# Designing a minibinder against the cellobiose-specific PTS IIB component

The target is the cellobiose-specific IIB component of a Bacillaceae PTS system.

Target sequence: MKRILLACSAGMSTSMVVSKMKKAAETLGEEYYIYAIPEGAIEEELQAHHDEVVVIMLGPQVRFARRATEKRAAPYGIPVDVMDVRLYGTADGEKLLQKALQLAKQRQ

Starting binder sequence: NIKNIIYKLAEIIMSIQDKIQERIKELEKEQKENGTKKYDKEIKRLKKILKILAKIFSKILDPLMELAQ

Predicted starting complex, target first:
Amino acid sequence: MKRILLACSAGMSTSMVVSKMKKAAETLGEEYYIYAIPEGAIEEELQAHHDEVVVIMLGPQVRFARRATEKRAAPYGIPVDVMDVRLYGTADGEKLLQKALQLAKQRQ
Amino acid sequence: NIKNIIYKLAEIIMSIQDKIQERIKELEKEQKENGTKKYDKEIKRLKKILKILAKIFSKILDPLMELAQ
């Protein structure tokens, strides 16, 4: 199953974003494992699941980690982006999923 | 209104993080160009501040953003 990896600091908005993105994916009939981890856990997650992860979406509060995350993901061809703060704060799962899938398709 | 204030505060925190990241990049460049490690403590401290700001965002602004929608 393909994975959409969200990475944030800990927070309730992150779980709401995951829930709304899952609902949007169900509406599209798309099968993705959508989940969130702490930003510091990205390297270990990629070591275990890089062949399943198709995109990494960073929360706005950890946007400083974009460069380091891109370097860690580059050997696997996994695109990285930072979630827009307003889409994140309103938990706009449809637009966030659309952006994630657009980036994932660029991988291929 | 209250929604605008919450997002303004988020943008301020992110702007401060951006300036700190720019400063880290400047210090890393100077260390590389001059073959020095004299800024290692300052860089470590600045990286710690970035993480503290991320925690402030998550603990204070994330709940406020959720309540404001």
């Amino acid at each position: 199953m393909k994975r959409i990896l969200l990475a944030c600091s800990a927070g309730m908005s992150t779980s709401m974003v995951v829930s709304k993105m899952k609902k949007a994916a169900e509406t599209l009939g798309e099968e993705y494992y959508i989940y969130a981890i702490p930003e510091g856990a990205i390297e270990e997650e990629l070591q275990a699941h890089h062949d399943e992860v198709v995109v990494i979406m960073l929360g706005p509060q950890v946007r400083f980690a974009r460069r380091a995350t891109e370097k860690r993901a580059a050997p696997y061809g996994i695109p990285v982006d930072v979630m827009d703060v307003r889409l994140y704060g309103t938990a706009d799962g449809e637009k966030l999923l659309q952006k994630a899938l657009q980036l994932a398709k660029q991988r291929q | 209104n209250i929604k605008n204030i919450i997002y303004k505060l988020a943008e301020i925190i992110m702007s401060i993080q951006d300036k700190i990241q720019e400063r880290i990049k400047e210090l890393e460049k100077e260390q590389k160009e001059n073959g020095t490690k004299k800024y290692d403590k300052e860089i470590k401290r600045l990286k710690k501040i970035l993480k503290i700001l991320a925690k402030i965002f998550s603990k204070i602004l994330d709940p406020l953003m959720e309540l404001a929608q």

All structures and binding changes described here are computational predictions, not experimental observations.

Trial 1. A10K/D18A replaces the binder's Ala10, which grazes target Val85, and Asp18, which forms a salt bridge with target Arg63. With this pair, the binder likely ranks far below the starting design in predicted binding, and neither replacement is kept. The binder docks differently, with Lys10 hydrogen bonding to the backbone of target Gly89 and Ala18 against target Gln61. Losing the salt bridge may be responsible, but so may the long, charged lysine.

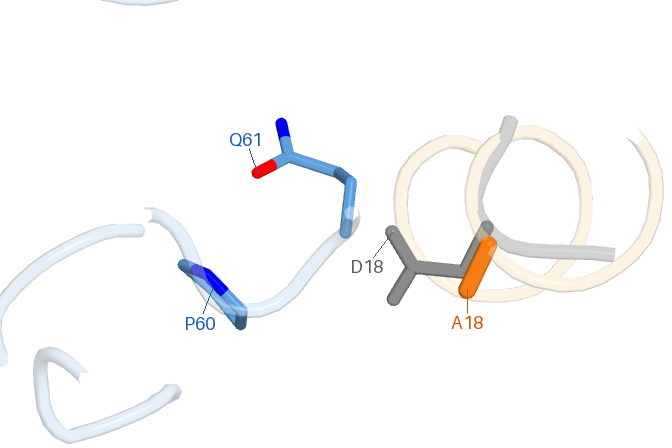
D18A near target Pro60 and Gln61, with the old binder laid onto the new pose, the old side chain gray, the new one orange and target residues blue. Here and below, any dashes link polar atoms that lie close in one sampled model; the text counts only contacts that most of the models share.

Trial 2. S15N replaces a first-helix serine that has no stable contact with the target. Against the starting design, the variant wins on predicted affinity and becomes the best design so far. Asn15 hydrogen bonds to target Arg63, probably because its amide reaches farther than the serine hydroxyl. Binder Gln21 also trades its hydrogen bond to the backbone of target Phe64 for packing against that residue, and binder Met65 settles against target Tyr88.

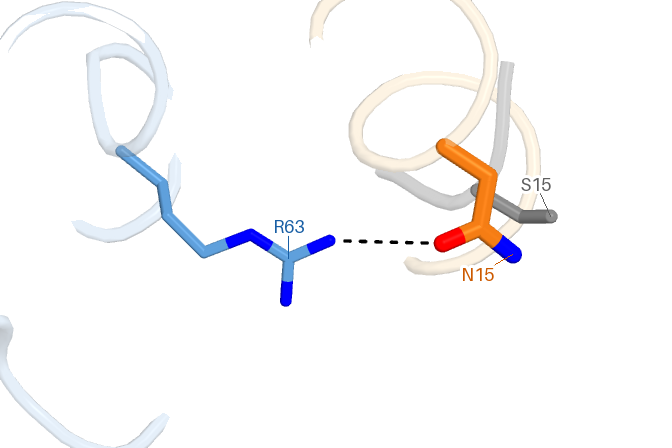
S15N on the binder, shown with target Arg63.

Trial 3. Q17I/F57S alters both binder helices. Gln17 hydrogen bonds to the backbone of target Gln61 and lies against target Phe64, while Phe57 covers target Pro60 and Gln61. The modelled interaction loses a great deal of strength against the best design so far, and the pair is dropped. The variant cannot be placed reliably, so its contacts are unknown. Losing either the hydrogen bond or the aromatic ring could account for this.

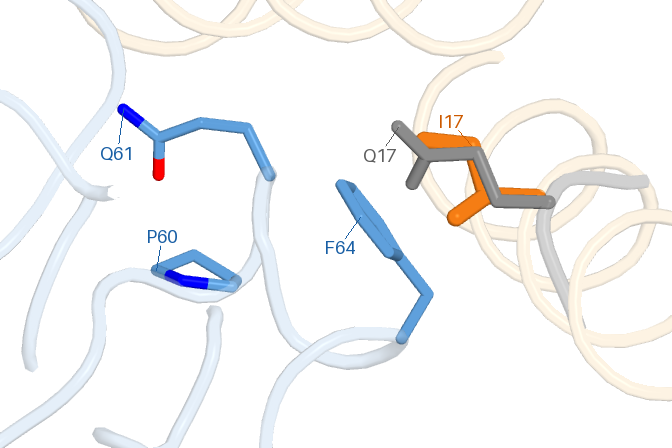
Q17I laid onto the earlier design's pose, with target Pro60, Gln61 and Phe64.

Trial 4. K25E/E66L replaces binder Lys25, which just reaches target Arg67, and Glu66, which brushes target Met16 and Gly89. Predicted binding shows a gain over the best design so far, and both replacements are carried forward. Glu25 forms a salt bridge with target Arg67, and Leu66 rests on target Ser13. Turning a like-charge pairing into an attraction plausibly helps, though its share cannot be separated from the leucine's packing.

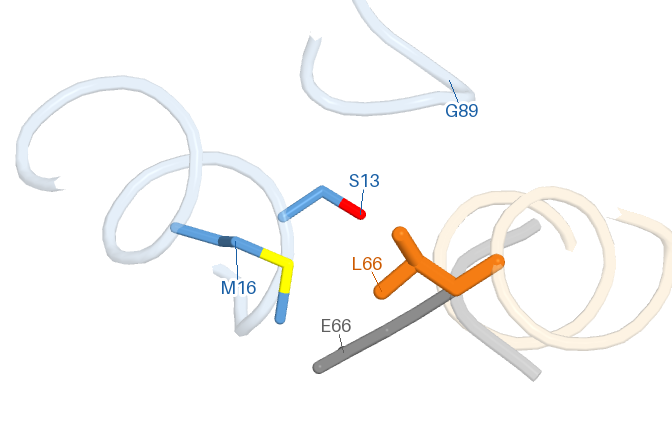
E66L with target Ser13, Met16 and Gly89.

Trial 5. A54G removes the binder methyl group that sits against target Gln61. Carrying A54G, the binder forms an interaction predicted to be far weaker than that of the best design so far, so alanine stays. Gly54 only skims target Gln61 and Phe64. Binder Glu11 switches from target Arg63 to Arg86, and binder Asn15 loses its hydrogen bond. The methyl probably helps seat the binder, and glycine may also loosen the helix.

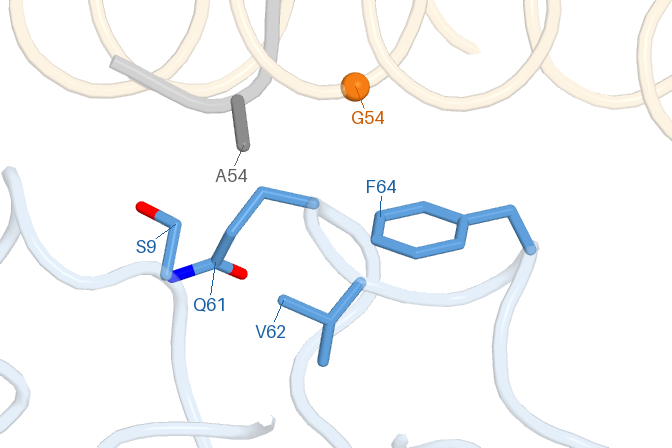
A54G with target Ser9, Gln61, Val62 and Phe64.

Trial 6. M14A/L66F replaces binder Met14, which spans target Pro60, Arg63 and Val85, and Leu66, which touches target Ser13. In predicted binding, the advantage goes to the best design so far by a wide margin, and the pair is discarded. Ala14 reaches only Arg63, Phe66 moves to target Met12, and binder Glu11 and Asn15 lose their bonds to Arg63. Lost methionine packing is a likely cause, although the phenylalanine may contribute.

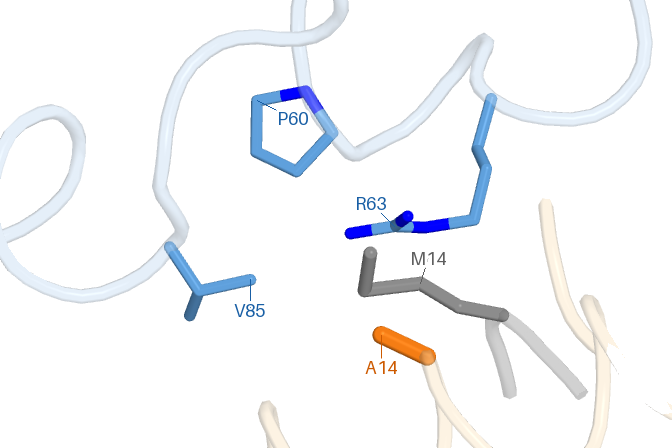
M14A with target Pro60, Arg63 and Val85.

Trial 7. Q17H replaces the binder glutamine that bonds to the backbone of target Gln61 and leans on target Phe64. With Q17H, the binder is expected to rank far below the best design so far, and Gln17 is retained. No dependable binding arrangement emerges. Histidine can also form hydrogen bonds, but its rigid ring probably cannot reproduce the reach and angle of the glutamine amide.

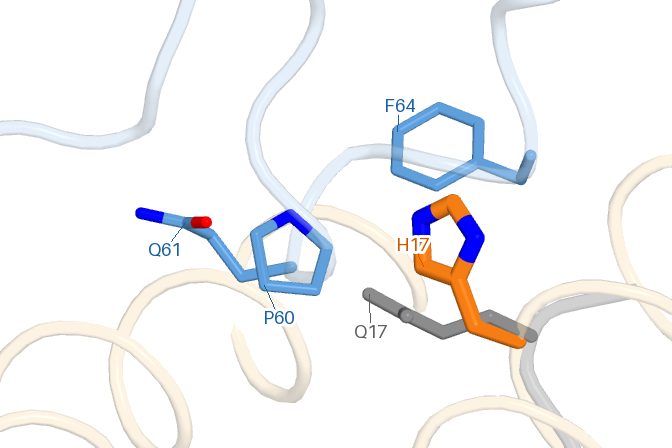
Q17H laid onto the earlier design's pose, with target Pro60, Gln61 and Phe64.

Trial 8. L50N puts a polar side chain where binder Leu50 meets target Phe64. Against the best design so far, the variant roughly ties on computed affinity and is not adopted. Asn50 still lies against Phe64, which suggests that this contact does not require a large hydrophobic residue.

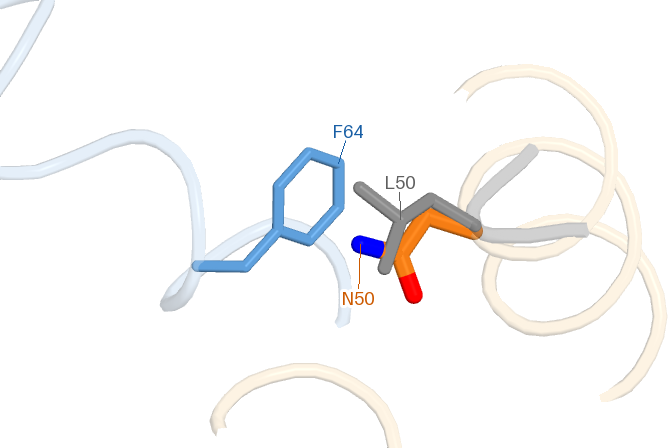
L50N with target Phe64.

Trial 9. Q21I replaces binder Gln21, another neighbour of target Phe64. The predicted interaction loses much of its strength against the best design so far, so glutamine stays. The variant's position on the target is uncertain, leaving no contacts to explain the loss. One possibility is that isoleucine, which branches close to the backbone, fits poorly beside the ring.

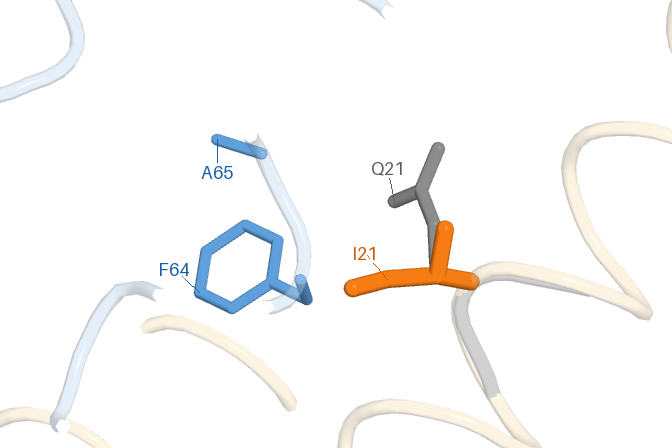
Q21I laid onto the earlier design's pose, with target Phe64 and Ala65.

Trial 10. N4G/D18I replaces binder Asn4, in marginal contact with target Arg86, and Asp18, the salt-bridge partner of target Arg63. Computed binding shows a large loss relative to the best design so far, and neither replacement is kept. No trustworthy pose is found. Both variants lacking Asp18 fare badly, which points to its charge, but each carries a second replacement, and here glycine could destabilize the helix.

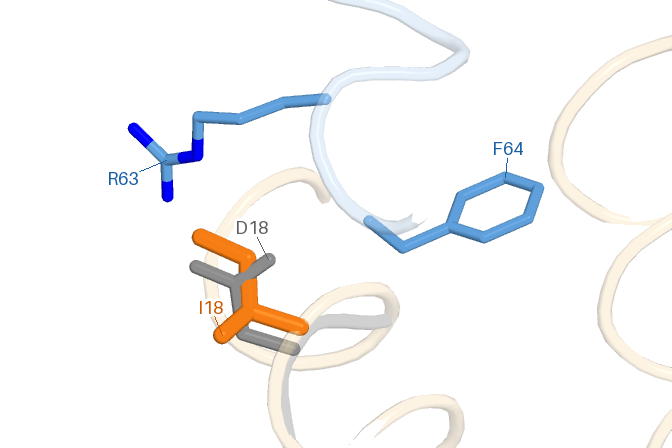
D18I laid onto the earlier design's pose, with target Arg63 and Phe64.

Trial 11. M14L/S58R replaces binder Met14, which contacts target Pro60, Arg63 and Val85, and Ser58, which hydrogen bonds to target Ser9 and Gln61. Carrying both, the binder forms a modelled interaction far weaker than that of the best design so far, which stands. Leu14 misses Val85, Arg58 bonds to the backbone of target Ser9 and Ala10 but not to Gln61, and binder Phe57 leaves Pro60. Arginine may be too bulky here, or leucine too short.

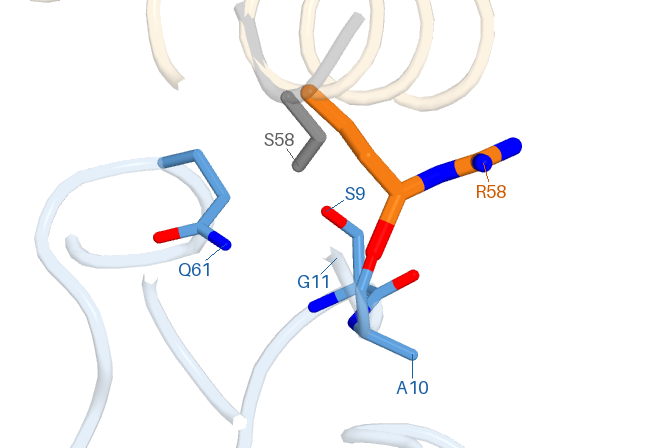
S58R with target Ser9, Ala10, Gly11 and Gln61.

Trial 12. A10V/F57M replaces binder Ala10, at the edge of target Val85, and Phe57, which lies over target Pro60 and Gln61. The predicted binding comparison with the best design so far is about a tie, and the pair is not taken up. Val10 now presses against Val85, while Met57 keeps only Gln61. The added packing may offset what is lost, or both replacements may be nearly neutral.

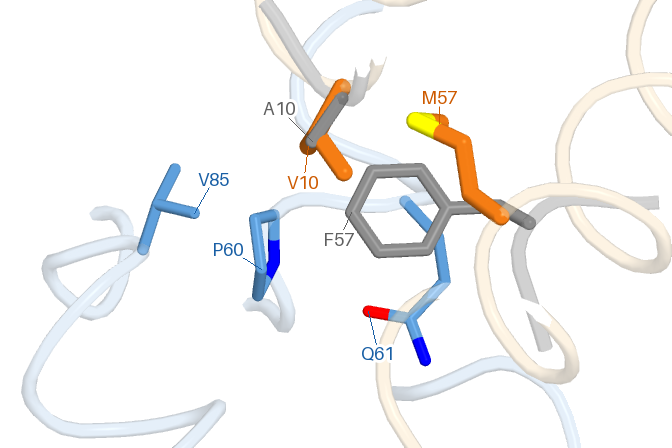
A10V/F57M with target Pro60, Gln61 and Val85.

Trial 13. L50P/D62A replaces binder Leu50, next to target Phe64, and Asp62, which touches target Ser13 and hydrogen bonds to target Tyr88. With this pair, the binder likely ranks above the best design so far in predicted binding, and both are carried forward. Pro50 keeps the Phe64 contact, Ala62 hardly reaches its neighbours, and binder Ser58 loses one hydrogen bond to target Ser9. The contacts do not explain the gain, and proline usually strains a helix. Removing a partly buried charge might help, but neither replacement is tested alone.

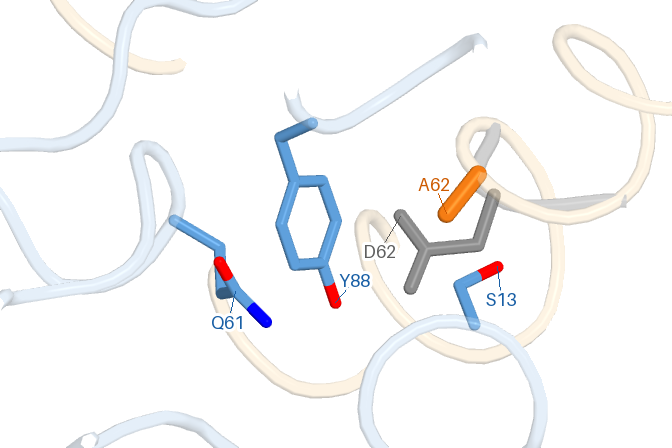
D62A with target Ser13, Gln61 and Tyr88.

Trial 14. Y7R/P63I replaces binder Tyr7, which rests on target Val85 and Arg86, and Pro63, which grazes target Ser13. The computed interaction loses strength sharply against the best design so far, and the pair is dropped. Neither new residue holds a contact, the binder shifts, and its Glu11 and Asn15 let go of target Arg63. Arginine plausibly gives up the ring's packing and is repelled by Arg86, though removing the proline could also reshape the second helix.

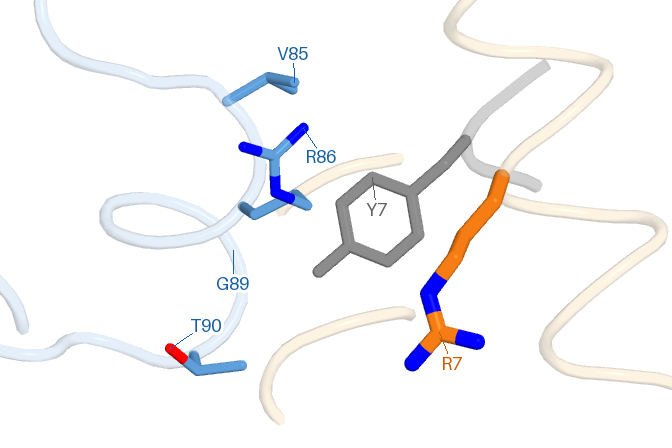
Y7R with target Val85, Arg86, Gly89 and Thr90.

Trial 15. N4Q/E11Y replaces binder Asn4, now without a lasting target contact, and Glu11, which forms a salt bridge with target Arg63. Predicted binding shows approximate parity with the best design so far, which is left unchanged. Gln4 stays unengaged, and Tyr11 lies against target Val85. This salt bridge seems replaceable, perhaps because the new packing compensates and binder Asn15 and Asp18 still serve Arg63.

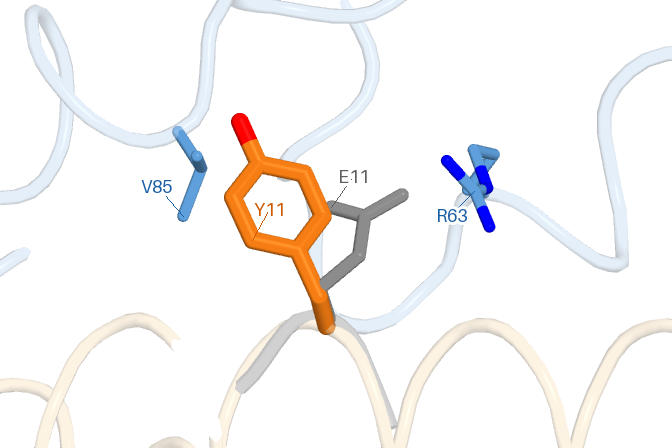
E11Y with target Arg63 and Val85.

Trial 16. E25D/K55S shortens binder Glu25, which pairs with target Arg67, and Lys55, which brushes target Ser9. Carrying both, the binder forms an interaction expected to roughly match that of the best design so far, and neither is adopted. Asp25 preserves the salt bridge, and Ser55 remains peripheral. Charge appears to matter more than length at position 25.

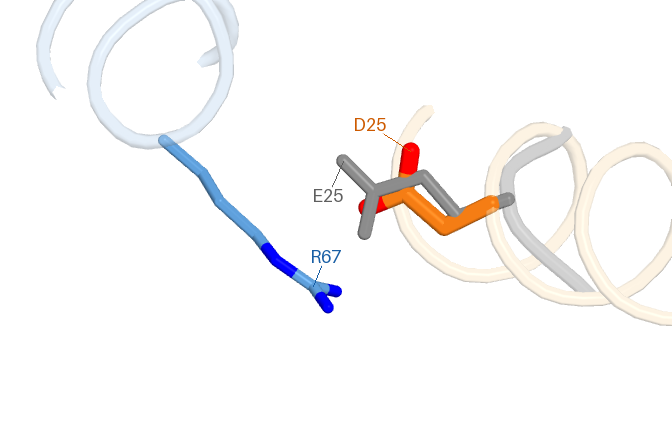
E25D with target Arg67.

Trial 17. Q21A/E25K replaces binder Gln21, which lies against target Phe64, and Glu25, the partner of target Arg67. In modelled binding, the advantage goes to the best design so far, and the pair is set aside. Ala21 scarcely reaches Phe64, and Lys25 makes only a glancing contact with Arg67. The lost packing, the lost salt bridge or both probably account for the decline.

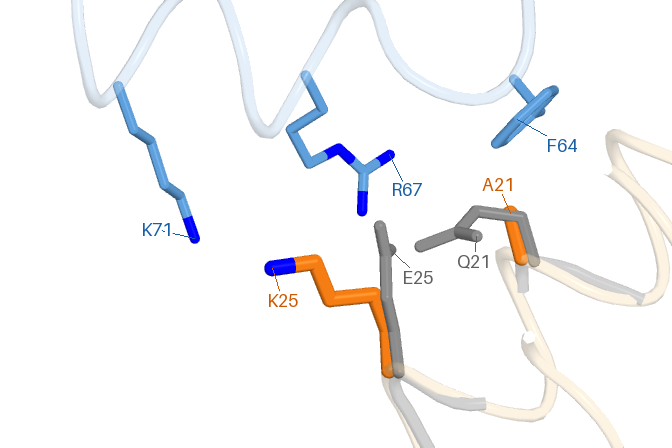
Q21A/E25K with target Phe64, Arg67 and Lys71.

The best design overall comes from trial 13 and carries S15N/K25E/L50P/D62A/E66L. It is predicted to bind far better than the starting design, and its interface is modelled with confidence.

Final binder sequence: NIKNIIYKLAEIIMNIQDKIQERIEELEKEQKENGTKKYDKEIKRLKKIPKILAKIFSKILAPLMLLAQ

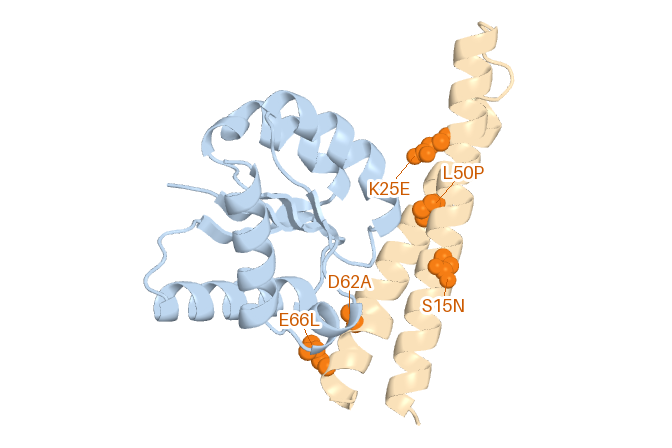
The whole final complex, with the target pale blue, the binder pale orange and the side chains that differ from the start as orange spheres.

The predictions favor a binder that meets target Arg63 and Arg67 with acidic and polar side chains: Asn15 and Asp18 for the first, and either acid at position 25 for the second. Around target Pro60, Gln61 and Phe64, they favor binder Gln17, Gln21 and Ala54, each supported by a single replacement. Evidence from paired replacements also supports an aromatic Tyr7 against target Val85 and Arg86, a long, flexible Met14, a sizeable hydrophobic residue at 57 and a small, hydrogen-bonding Ser58.

Binder Pro50, Ala62 and Leu66 belong to favored pairs, but their individual value is unknown. Position 50 tolerates varied side chains, and positions 10 and 11 appear to accept packing against target Val85. The predictions argue against histidine at binder position 17, isoleucine at 21 and glycine at 54. Less directly, they discourage removing the acid at 18, shrinking 14 or 57 to a small residue, and placing positive charge at 7, 10, 25 or 58.